# A helical minibinder against a phage ssDNA binding protein

The starting design was a 67-residue, three-helix minibinder that rested mainly by its third helix on the target, a single-stranded DNA binding protein from an unclassified Caudoviricetes phage.

Target sequence: MPKLPKERAENAANQESGDFKPLKPGRYVMRLAELEEGVTGEKSKNPGTDKWVWKLTVDKDYHPELRKGRWQTAFQEHVPLTENMDWKMKQLFEGFGYTTDSDTDEILEDPEARIVGYVKTGKDIVTGEPRSEVSRYVTFDPSKFTFSPEETDEDDNQ

Starting design: QMTAQEIIKKYYEKMKKMKEENGGKEAKDELLSEFAKELYKAAGDEDDFYEFYSEFRSNFYYELENR

Backbone model:
């Protein structure tokens, strides 16, 4: 069961992010693509503390303009399990419509779970070029977005 | 050369002063960019960098945009 070493997998993902355009600032509906468990590194203020990495992606069914072109639609939030970050953990759980007492598998297994991220323009640390960052997360209110699903399984076009 | 934790502490102090002075958007973006550059040099590997950057950025936006 070989896997890429963590460094290699993250470097590969980061290599491709430099070719993607930053999103226009605004609100974006996102889904939870993956939750990764880890520990803080040796140089951390509290080494070996549990952390969660929330991997989010923009749901293009609410943002169909992103289906054309190469846009930065993937985001990560590294949240150590420390008191000073409890507010962030709460923001993410409640944004998805859950509480911090919930099992995160409930979010991952919920095909309707969505969160809204406020996206703004920052700078890429390596290149200095414009790059999207999420400044905060809020609860998804479907009434404020238009759902525009792409026709797929029943479409005879290729 | 400053350690990653010394850099983090330095920039939390800068963030506190910027909050007190009601710094503009450009000054806030510049502070975050300069933090990332210094941290990248000190972090040792990319996992440490993204961990530290993510935490700082989260608190940065919380403190300076939730006023």
């Amino acid at each position: 069961m070989p896997k890429l070493p963590k460094e290699r997998a993250e470097n590969a993902a980061n290599q491709e992010s430099g070719d993607f355009k930053p999103l226009k600032p605004g609100r974006y509906v996102m889904r939870l693509a993956e939750l990764e468990e880890g520990v803080t590194g040796e140089k951390s203020k509290n080494p070996g503390t549990d952390k969660w990495v929330w991997k989010l992606t923009v749901d293009k069914d609410y943002h169909p303009e992103l289906r054309k072109g190469r846009w930065q639609t993937a985001f990560q939030e590294h949240v150590p399990l420390t008191e000073n970050m409890d507010w962030k953990m709460k923001q993410l759980f409640e944004g998805f419509g859950y509480t911090t007492d919930s099992d995160t598998d409930e979010i991952l297994e919920d095909p309707e779970a969505r969160i809204v991220g406020y996206v703004k323009t920052g700078k890429d640390i390596v290149t200095g070029e414009p790059r999207s960052e999420v400044s905060r997360y809020v609860t998804f209110d479907p009434s404020k977005f238009t759902f525009s699903p792409e026709e797929t399984d029943e479409d005879d076009n290729q | 050369q400053m350690t990653a934790q010394e850099i983090i502490k330095k920039y939390y102090e800068k963030m506190k002063k910027m909050k007190e002075e009601n710094g503009g958007k450009e000054a806030k973006d510049e502070l975050l960019s300069e933090f990332a550059k210094e941290l990248y040099k000190a972090a040792g590997d990319e996992d440490d960098f993204y961990e530290f950057y993510s935490e700082f950025r989260s608190n940065f936006y919380y403190e300076l945009e939730n006023r």

Along helix 3, the binder's Glu51, Arg57 and Glu65 formed salt bridges with target Lys51, Glu77 and Lys120, respectively, while its Ser58, Asn59 and Tyr62 gathered around target Trp87. Binder Ala36 and Tyr40, from helix 2, joined Phe49 against target Ile125. Helix 1 reached a target loop through Gln5.

All structures and binding effects here were computed, not measured. Each variant was made from the parent sequence, meaning the best design at that point, and compared with it. Swaps always refer to binder residues.

## 1. Glu51Asn

Glu51 in helix 3 lay against target Thr40, hydrogen-bonded to the backbone of Gly41 and paired with Lys51. Introduced into the parent sequence, Glu51Asn produced a large loss in predicted binding. The variant could not be placed reliably on the target. Asparagine is shorter and uncharged, so it probably could not sustain those polar links.

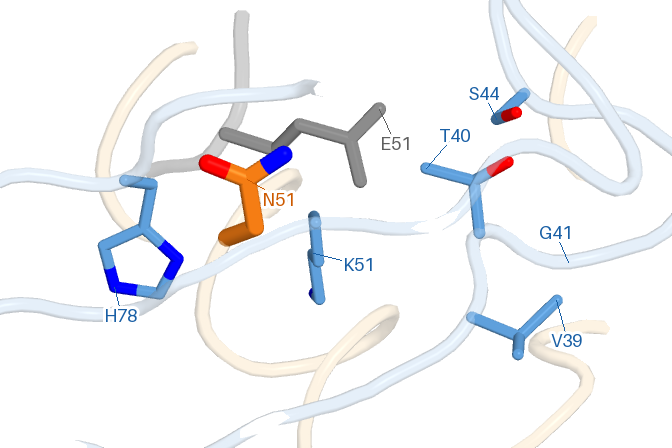
Glu51Asn, with the old side chain in gray, the new one in orange and target residues including Thr40, Gly41 and Lys51 in blue. Dashes in these pictures mark polar contacts in a single prediction; the text counts only contacts that most of the models share.

## 2. Gln5Gly, Ser33Trp, Tyr50Leu and Glu55Thr

Gln5 hydrogen-bonded to the backbone of target Lys43 and touched Lys45, while Glu55 bonded to target Asn84 and touched Met85. Ser33 and Tyr50 only grazed the target. Once these swaps were in the sequence, computed affinity was much lower. No dependable pose emerged, and the loss could not be assigned to any one swap.

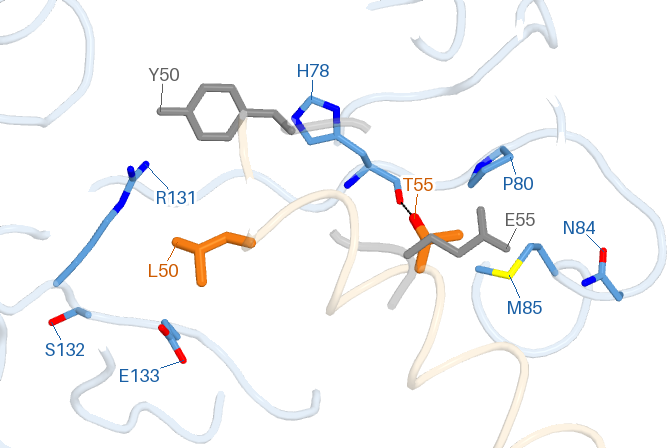
Glu55Thr and Tyr50Leu with target His78, Pro80, Asn84, Met85 and Glu133.

## 3. Tyr40Phe and Tyr61His

Tyr40 rested on target Ile125 and Val126. Tyr61 lay on target Lys120 and Ser135 and hydrogen-bonded to Glu133. Adding both swaps was predicted to make binding far weaker. The binder's position became uncertain. Histidine may have lacked the reach of Tyr61, although neither swap was tested alone.

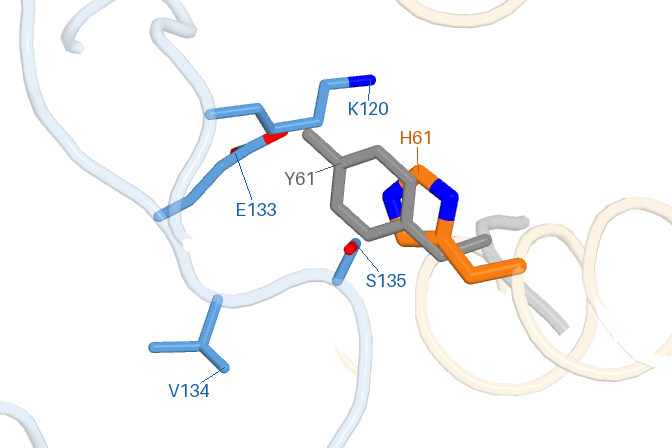
Tyr61His beside target Lys120, Glu133, Val134 and Ser135.

## 4. Tyr62His and Glu65Asp

Near the end of helix 3, Tyr62 leaned on target Trp87 and Glu65 paired with target Lys120. The variant was expected to bind more tightly than the parent sequence, and both swaps were carried forward. His62 stayed on target Trp87, while Asp65 only brushed target Lys120 and Ser135. These contacts did not explain the gain.

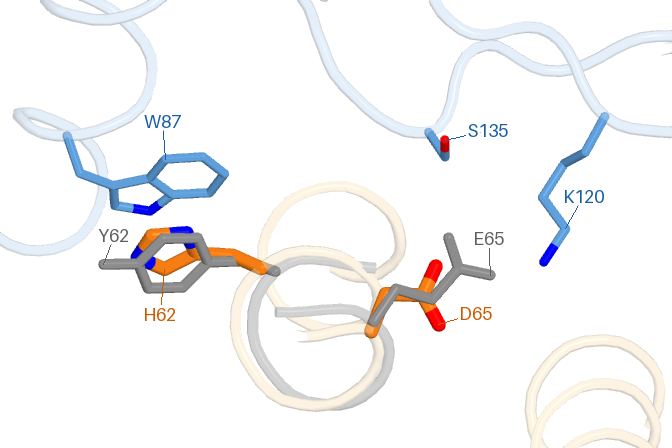
Glu65Asp and Tyr62His with target Trp87, Lys120 and Ser135.

## 5. Glu51Tyr

This swap put an aromatic ring in place of the glutamate that engaged target Thr40, Gly41 and Lys51. Glu51Tyr sharply worsened modelled binding and left no trustworthy pose. Since both a small and a large neutral residue had fared badly, the negative charge probably mattered here.

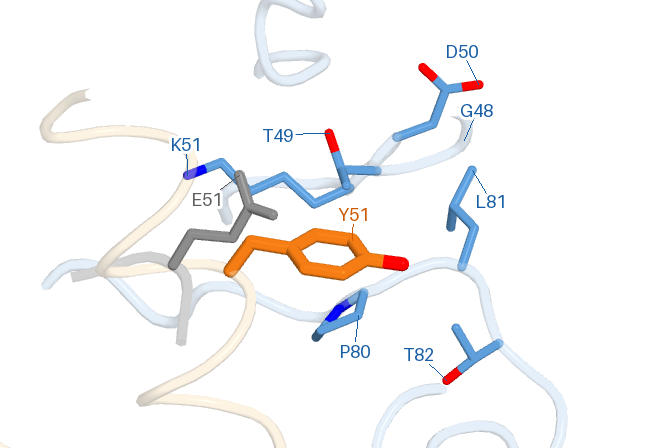
Glu51Tyr with target Thr49, Asp50, Lys51 and Pro80.

## 6. Glu55Met

Glu55, midway along helix 3, hydrogen-bonded to target Asn84 and touched Met85. In the parent sequence, Glu55Met produced a loss in predicted binding. Met55 settled on target Pro80 and the binder shifted. Its Asp45, Asp47 and Asp48 gained contacts around target Gly41 and Lys43, but its Gln5 let go of that loop and its Tyr40 left target Ile125. The rearrangement apparently cost more than it returned.

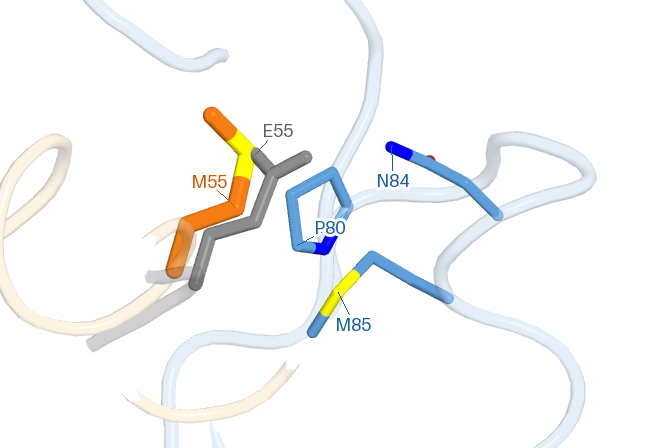
Glu55Met near target Pro80, Asn84 and Met85.

## 7. Tyr61Leu and Arg67Glu

Tyr61 engaged target Lys120, Glu133 and Ser135, and the binder's terminal Arg67 lay against target Arg136. With both swaps in place, computed affinity was much lower. No reliable complex was found. Leucine has neither tyrosine's ring nor its hydroxyl, and this second loss involving Tyr61 suggested that it mattered, though Arg67Glu may have contributed.

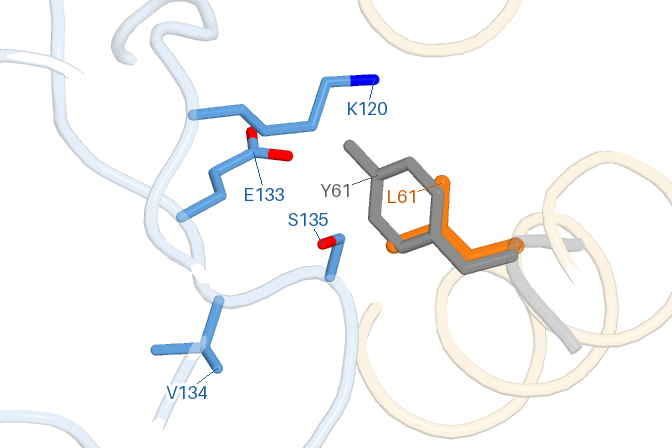
Tyr61Leu beside target Lys120, Glu133, Val134 and Ser135.

## 8. Phe52Leu

Phe52 in helix 3 pressed on Lys43 and Ser44 of the target loop. Adding Phe52Leu was predicted to make binding far tighter, and the swap joined the parent sequence. Leu52 kept the contact with target Lys43, which binder Asp48 now also touched. The smaller hydrophobic side chain may have let the helix sit more comfortably against the loop.

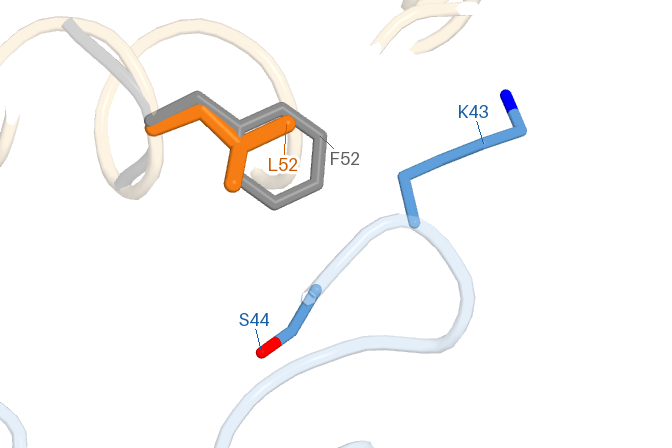
Phe52Leu with target Lys43 and Ser44.

## 9. Phe49Tyr and Glu55Ile

Phe49 rested on target Ile125, and Glu55 met target Asn84 and Met85. The variant was expected to bind about as well as the parent sequence, which was retained. Tyr49 stayed on target Ile125, although binder Ala36 lost touch with it. Ile55 lay against target His78, Pro80 and Met85, and this packing may have offset the lost hydrogen bond.

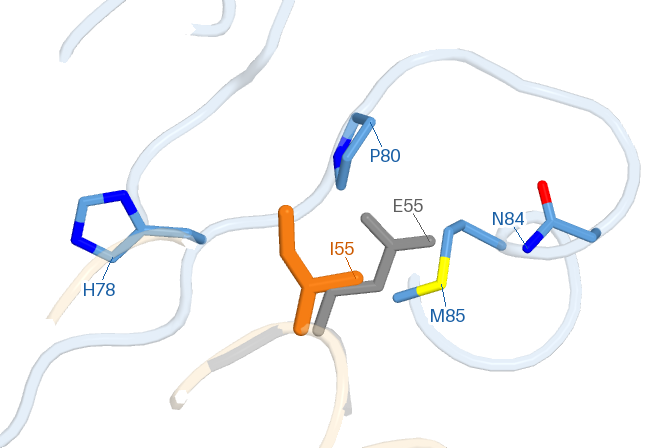
Glu55Ile among target His78, Pro80, Asn84 and Met85.

## 10. Asp48Lys

Asp48, early in helix 3, lay against target Lys43. Reversing its charge greatly worsened modelled binding, and the binder had no well-defined placement. The likely cause was repulsion between the new lysine and a target loop that already carried Lys43 and Lys45.

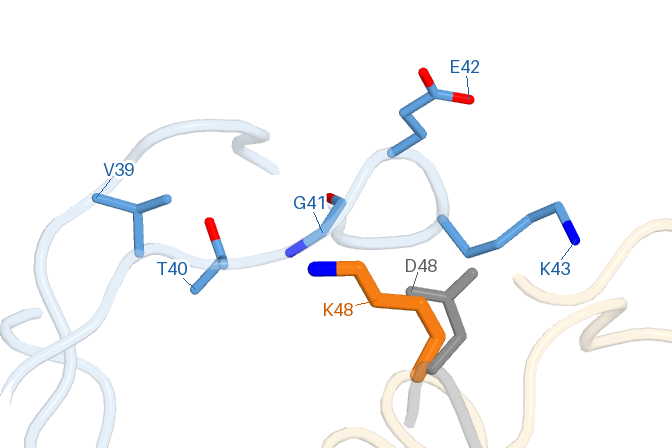
Asp48Lys, laid onto the earlier design's pose, with target Val39 through Lys43.

## 11. Lys25Asp, Asp29Ala, Ser33Tyr and Glu55Ile

In helix 2, Lys25 and Asp29 had no lasting target contact, and Ser33 grazed target Lys123. Glu55 still met target Asn84 and Met85. Introduced together, the swaps produced a gain in predicted binding, and all were carried forward.

Asp25 formed a salt bridge with target Lys120, and Tyr33 spread across target Lys123, Asp124, Ile125 and Gly128. Ala29 skimmed target Thr121 and Gly122, while Ile55 sat on target Pro80 and Met85. Binder Glu30 also paired with target Lys123, although binder Lys28 came near the like charge of target Lys120 and binder Tyr40 left target Val126. Fuller engagement of helix 2 plausibly explained the gain, but no single swap could be credited.

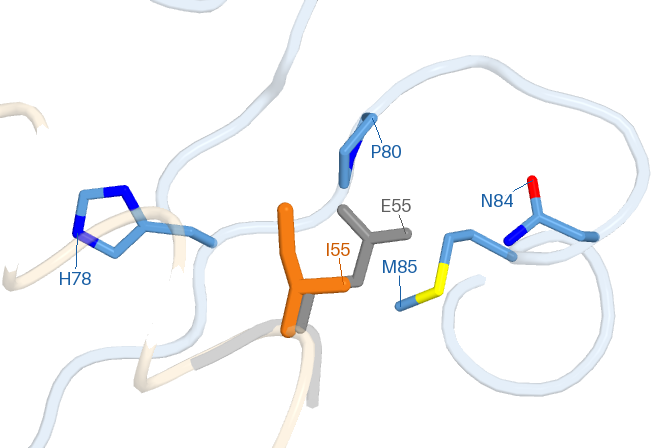
Glu55Ile with target His78, Pro80, Asn84 and Met85.

## 12. Glu34Gln and Phe49Tyr

Glu34 in helix 2 had no regular partner on the target, while Phe49 touched target Ile125. Once both swaps were in the sequence, computed affinity was essentially unchanged, and neither was kept. Gln34 remained free and Tyr49 held the same contact, suggesting that the added hydroxyl made little difference.

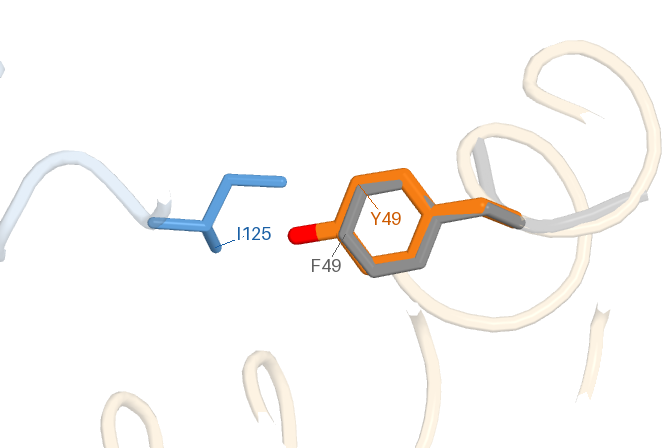
Phe49Tyr beside target Ile125.

## 13. Met15Ala and Glu34Gln

Neither Met15 in helix 1 nor Glu34 in helix 2 consistently touched the target. Adding these swaps was predicted to make binding little different, so the parent sequence stood. The new residues also stayed out of the interface, which probably explained the tolerance.

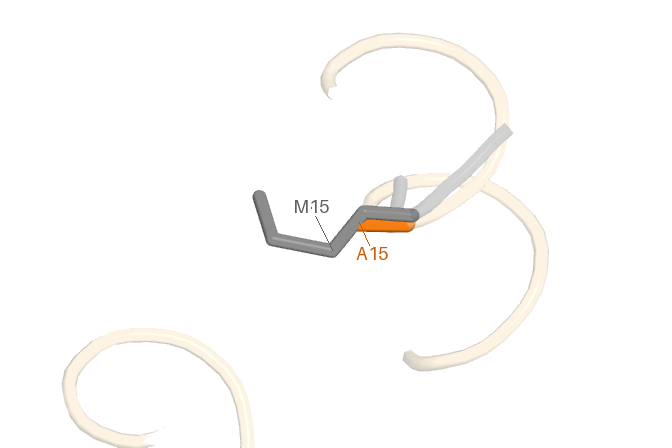
Met15Ala, with no target residue near enough to draw.

## 14. Gln5Asn, Leu32Tyr, Gly44Glu and Ser58Gln

Gln5 held the target loop at Lys43 and Lys45. Leu32 and Gly44 lightly touched target Glu133 and Lys43, respectively. Ser58 hydrogen-bonded to target Glu77 and Lys88 and nestled against Trp87. The variant was expected to bind far less tightly than the parent sequence. It gave no credible pose. Glutamine may have been too large for the space around Ser58, but the other swaps could also have been responsible.

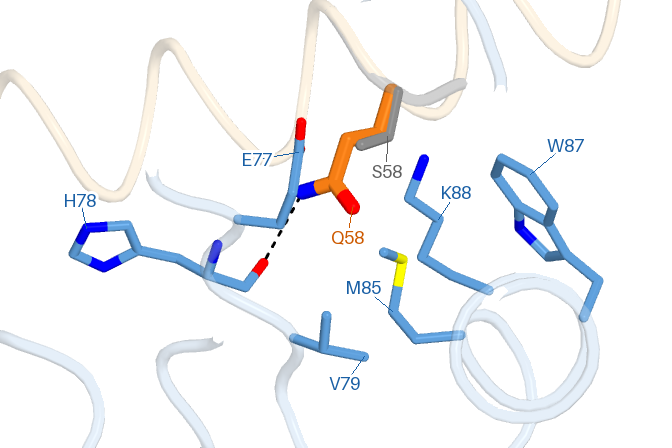
Ser58Gln among target Glu77, His78, Trp87 and Lys88.

## 15. Leu32Ser, Phe49Ile, Glu51Asn and Arg57Gln

Leu32 grazed target Glu133, Phe49 touched target Ile125, and Glu51 engaged target Thr40, Gly41, Lys51 and His78. Arg57 paired with target Glu77, lay on Glu133 and bonded to the Val134 backbone. The combination severely worsened modelled binding, leaving the complex unresolved. Glu51Asn alone had caused a large loss in variant 1 and may have sufficed here.

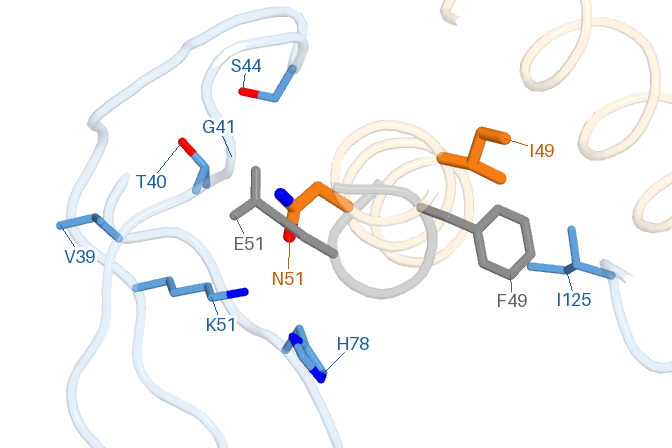
Glu51Asn and Phe49Ile with target Thr40, Gly41, Lys51, His78 and Ile125.

## 16. Met2Leu and Ala36Gly

Met2, near the binder's N-terminus, made no persistent target contact, and Ala36 touched target Ile125. Introduced into the parent sequence, the pair produced no clear change in predicted binding and was not kept. Leu2 stayed free, Gly36 only brushed target Ile125, and binder Arg57 gained a hydrogen bond to the backbone of target Gln76. Small effects may have cancelled.

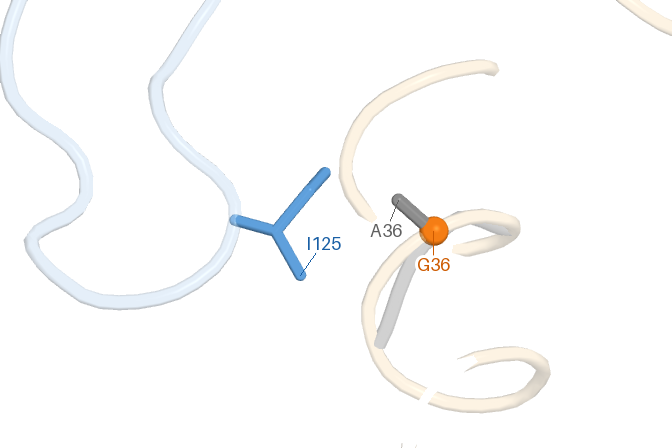
Ala36Gly next to target Ile125.

## 17. Gln5Glu, Lys37Phe, Asp48Thr and Asp65Tyr

Gln5 and Asp48 both contacted target Lys43, Lys37 rested on target Ile125, and Asp65 by now formed a salt bridge with target Lys120. With these swaps in place, computed affinity was lower. Glu5 disengaged, Phe37 scarcely reached target Ile125, and Thr48 stayed on target Lys43. Tyr65 lay against target Lys120, which lost its salt bridges to binder positions 25 and 65. The missing polar links were a plausible cause, though no swap was isolated.

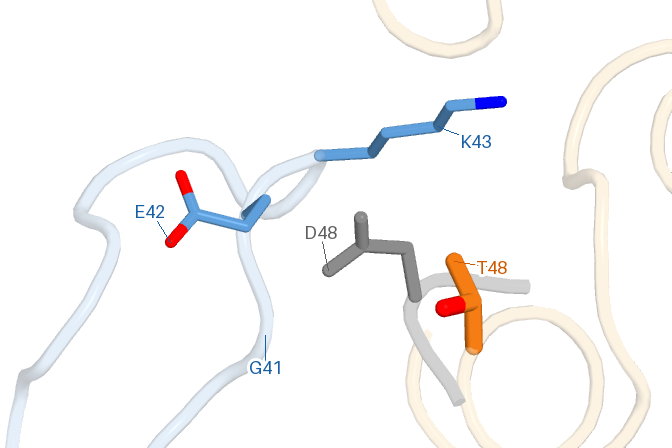
Asp48Thr with target Gly41, Glu42 and Lys43.

## 18. Phe49Tyr and Ile55Glu

Phe49 touched target Ile125, and Ile55 sat on target Pro80 and Met85. The variant was expected to bind about as well as the parent sequence, which stayed in place. Tyr49 kept its contact and Glu55 regained the hydrogen bond to target Asn84. Binder Glu51 lost touch with target His78, and binder Ser58 lost its bond to target Glu77. Together with variants 9 and 12, this suggested that glutamate and isoleucine served about equally at position 55.

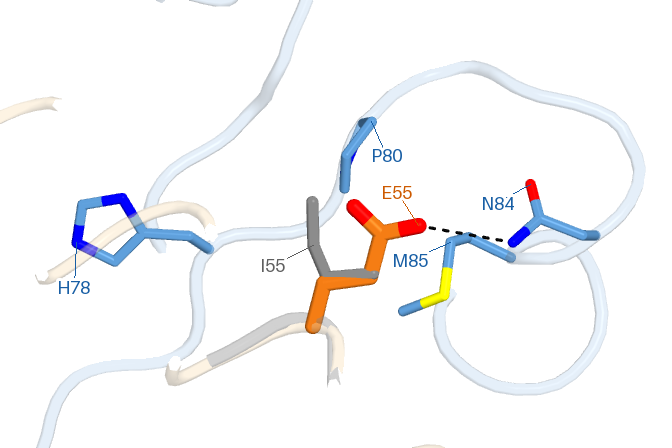
Ile55Glu among target His78, Pro80, Asn84 and Met85.

## 19. Glu26Ile and Lys37Arg

In helix 2, Glu26 had no stable target partner and Lys37 leaned on target Ile125. These swaps left modelled binding much as it was and were not adopted. Ile26 stayed clear of the interface and Arg37 only grazed target Ile125, so that contact was probably minor.

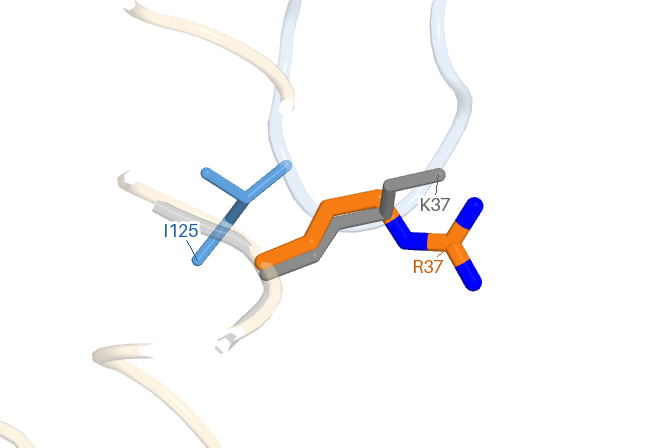
Lys37Arg near target Ile125.

## The final design and what the target favored

The best design was variant 11, predicted to bind far better than the starting design and with a confidently modelled interface. It carried Lys25Asp, Asp29Ala, Ser33Tyr, Phe52Leu, Glu55Ile, Tyr62His and Glu65Asp.

Final design: QMTAQEIIKKYYEKMKKMKEENGGDEAKAELLYEFAKELYKAAGDEDDFYELYSIFRSNFYHELDNR

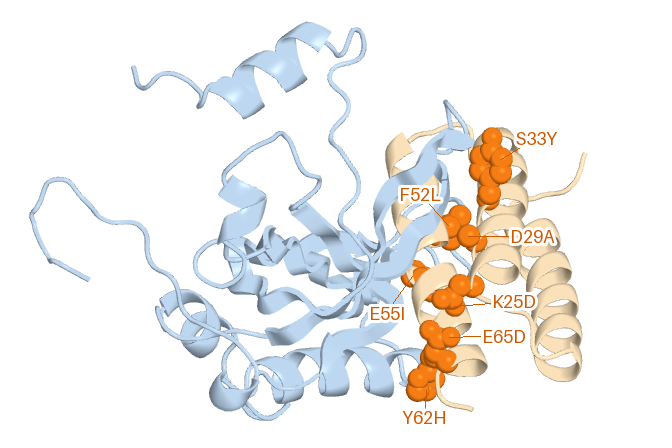
The whole final complex, with the target in pale blue, the binder in pale orange and side chains that differ from the start as orange spheres.

The predictions favored an interface carried by helix 3. The clearest preferences, each from single swaps, were for glutamate at binder position 51 facing target Lys51, leucine over phenylalanine at 52, and aspartate over lysine at 48, the last two beside target Lys43. Combined swaps gave weaker support for keeping binder Arg57 against target Glu77, the small Ser58 beside target Trp87, and Tyr61 bonded to target Glu133. Binder His62 and Asp65 were favored as a pair.

The predictions also favored a set of swaps that engaged helix 2, with binder Tyr33 over target Lys123 to Ile125 and acidic side chains facing target Lys120 and Lys123. Binder position 49 accepted phenylalanine or tyrosine, and position 55 accepted glutamate or isoleucine. Changes to avoid were a neutral residue at 51, a positive charge at 48, methionine at 55 and, less certainly, removal of the binder's polar links at Gln5 and Asp65.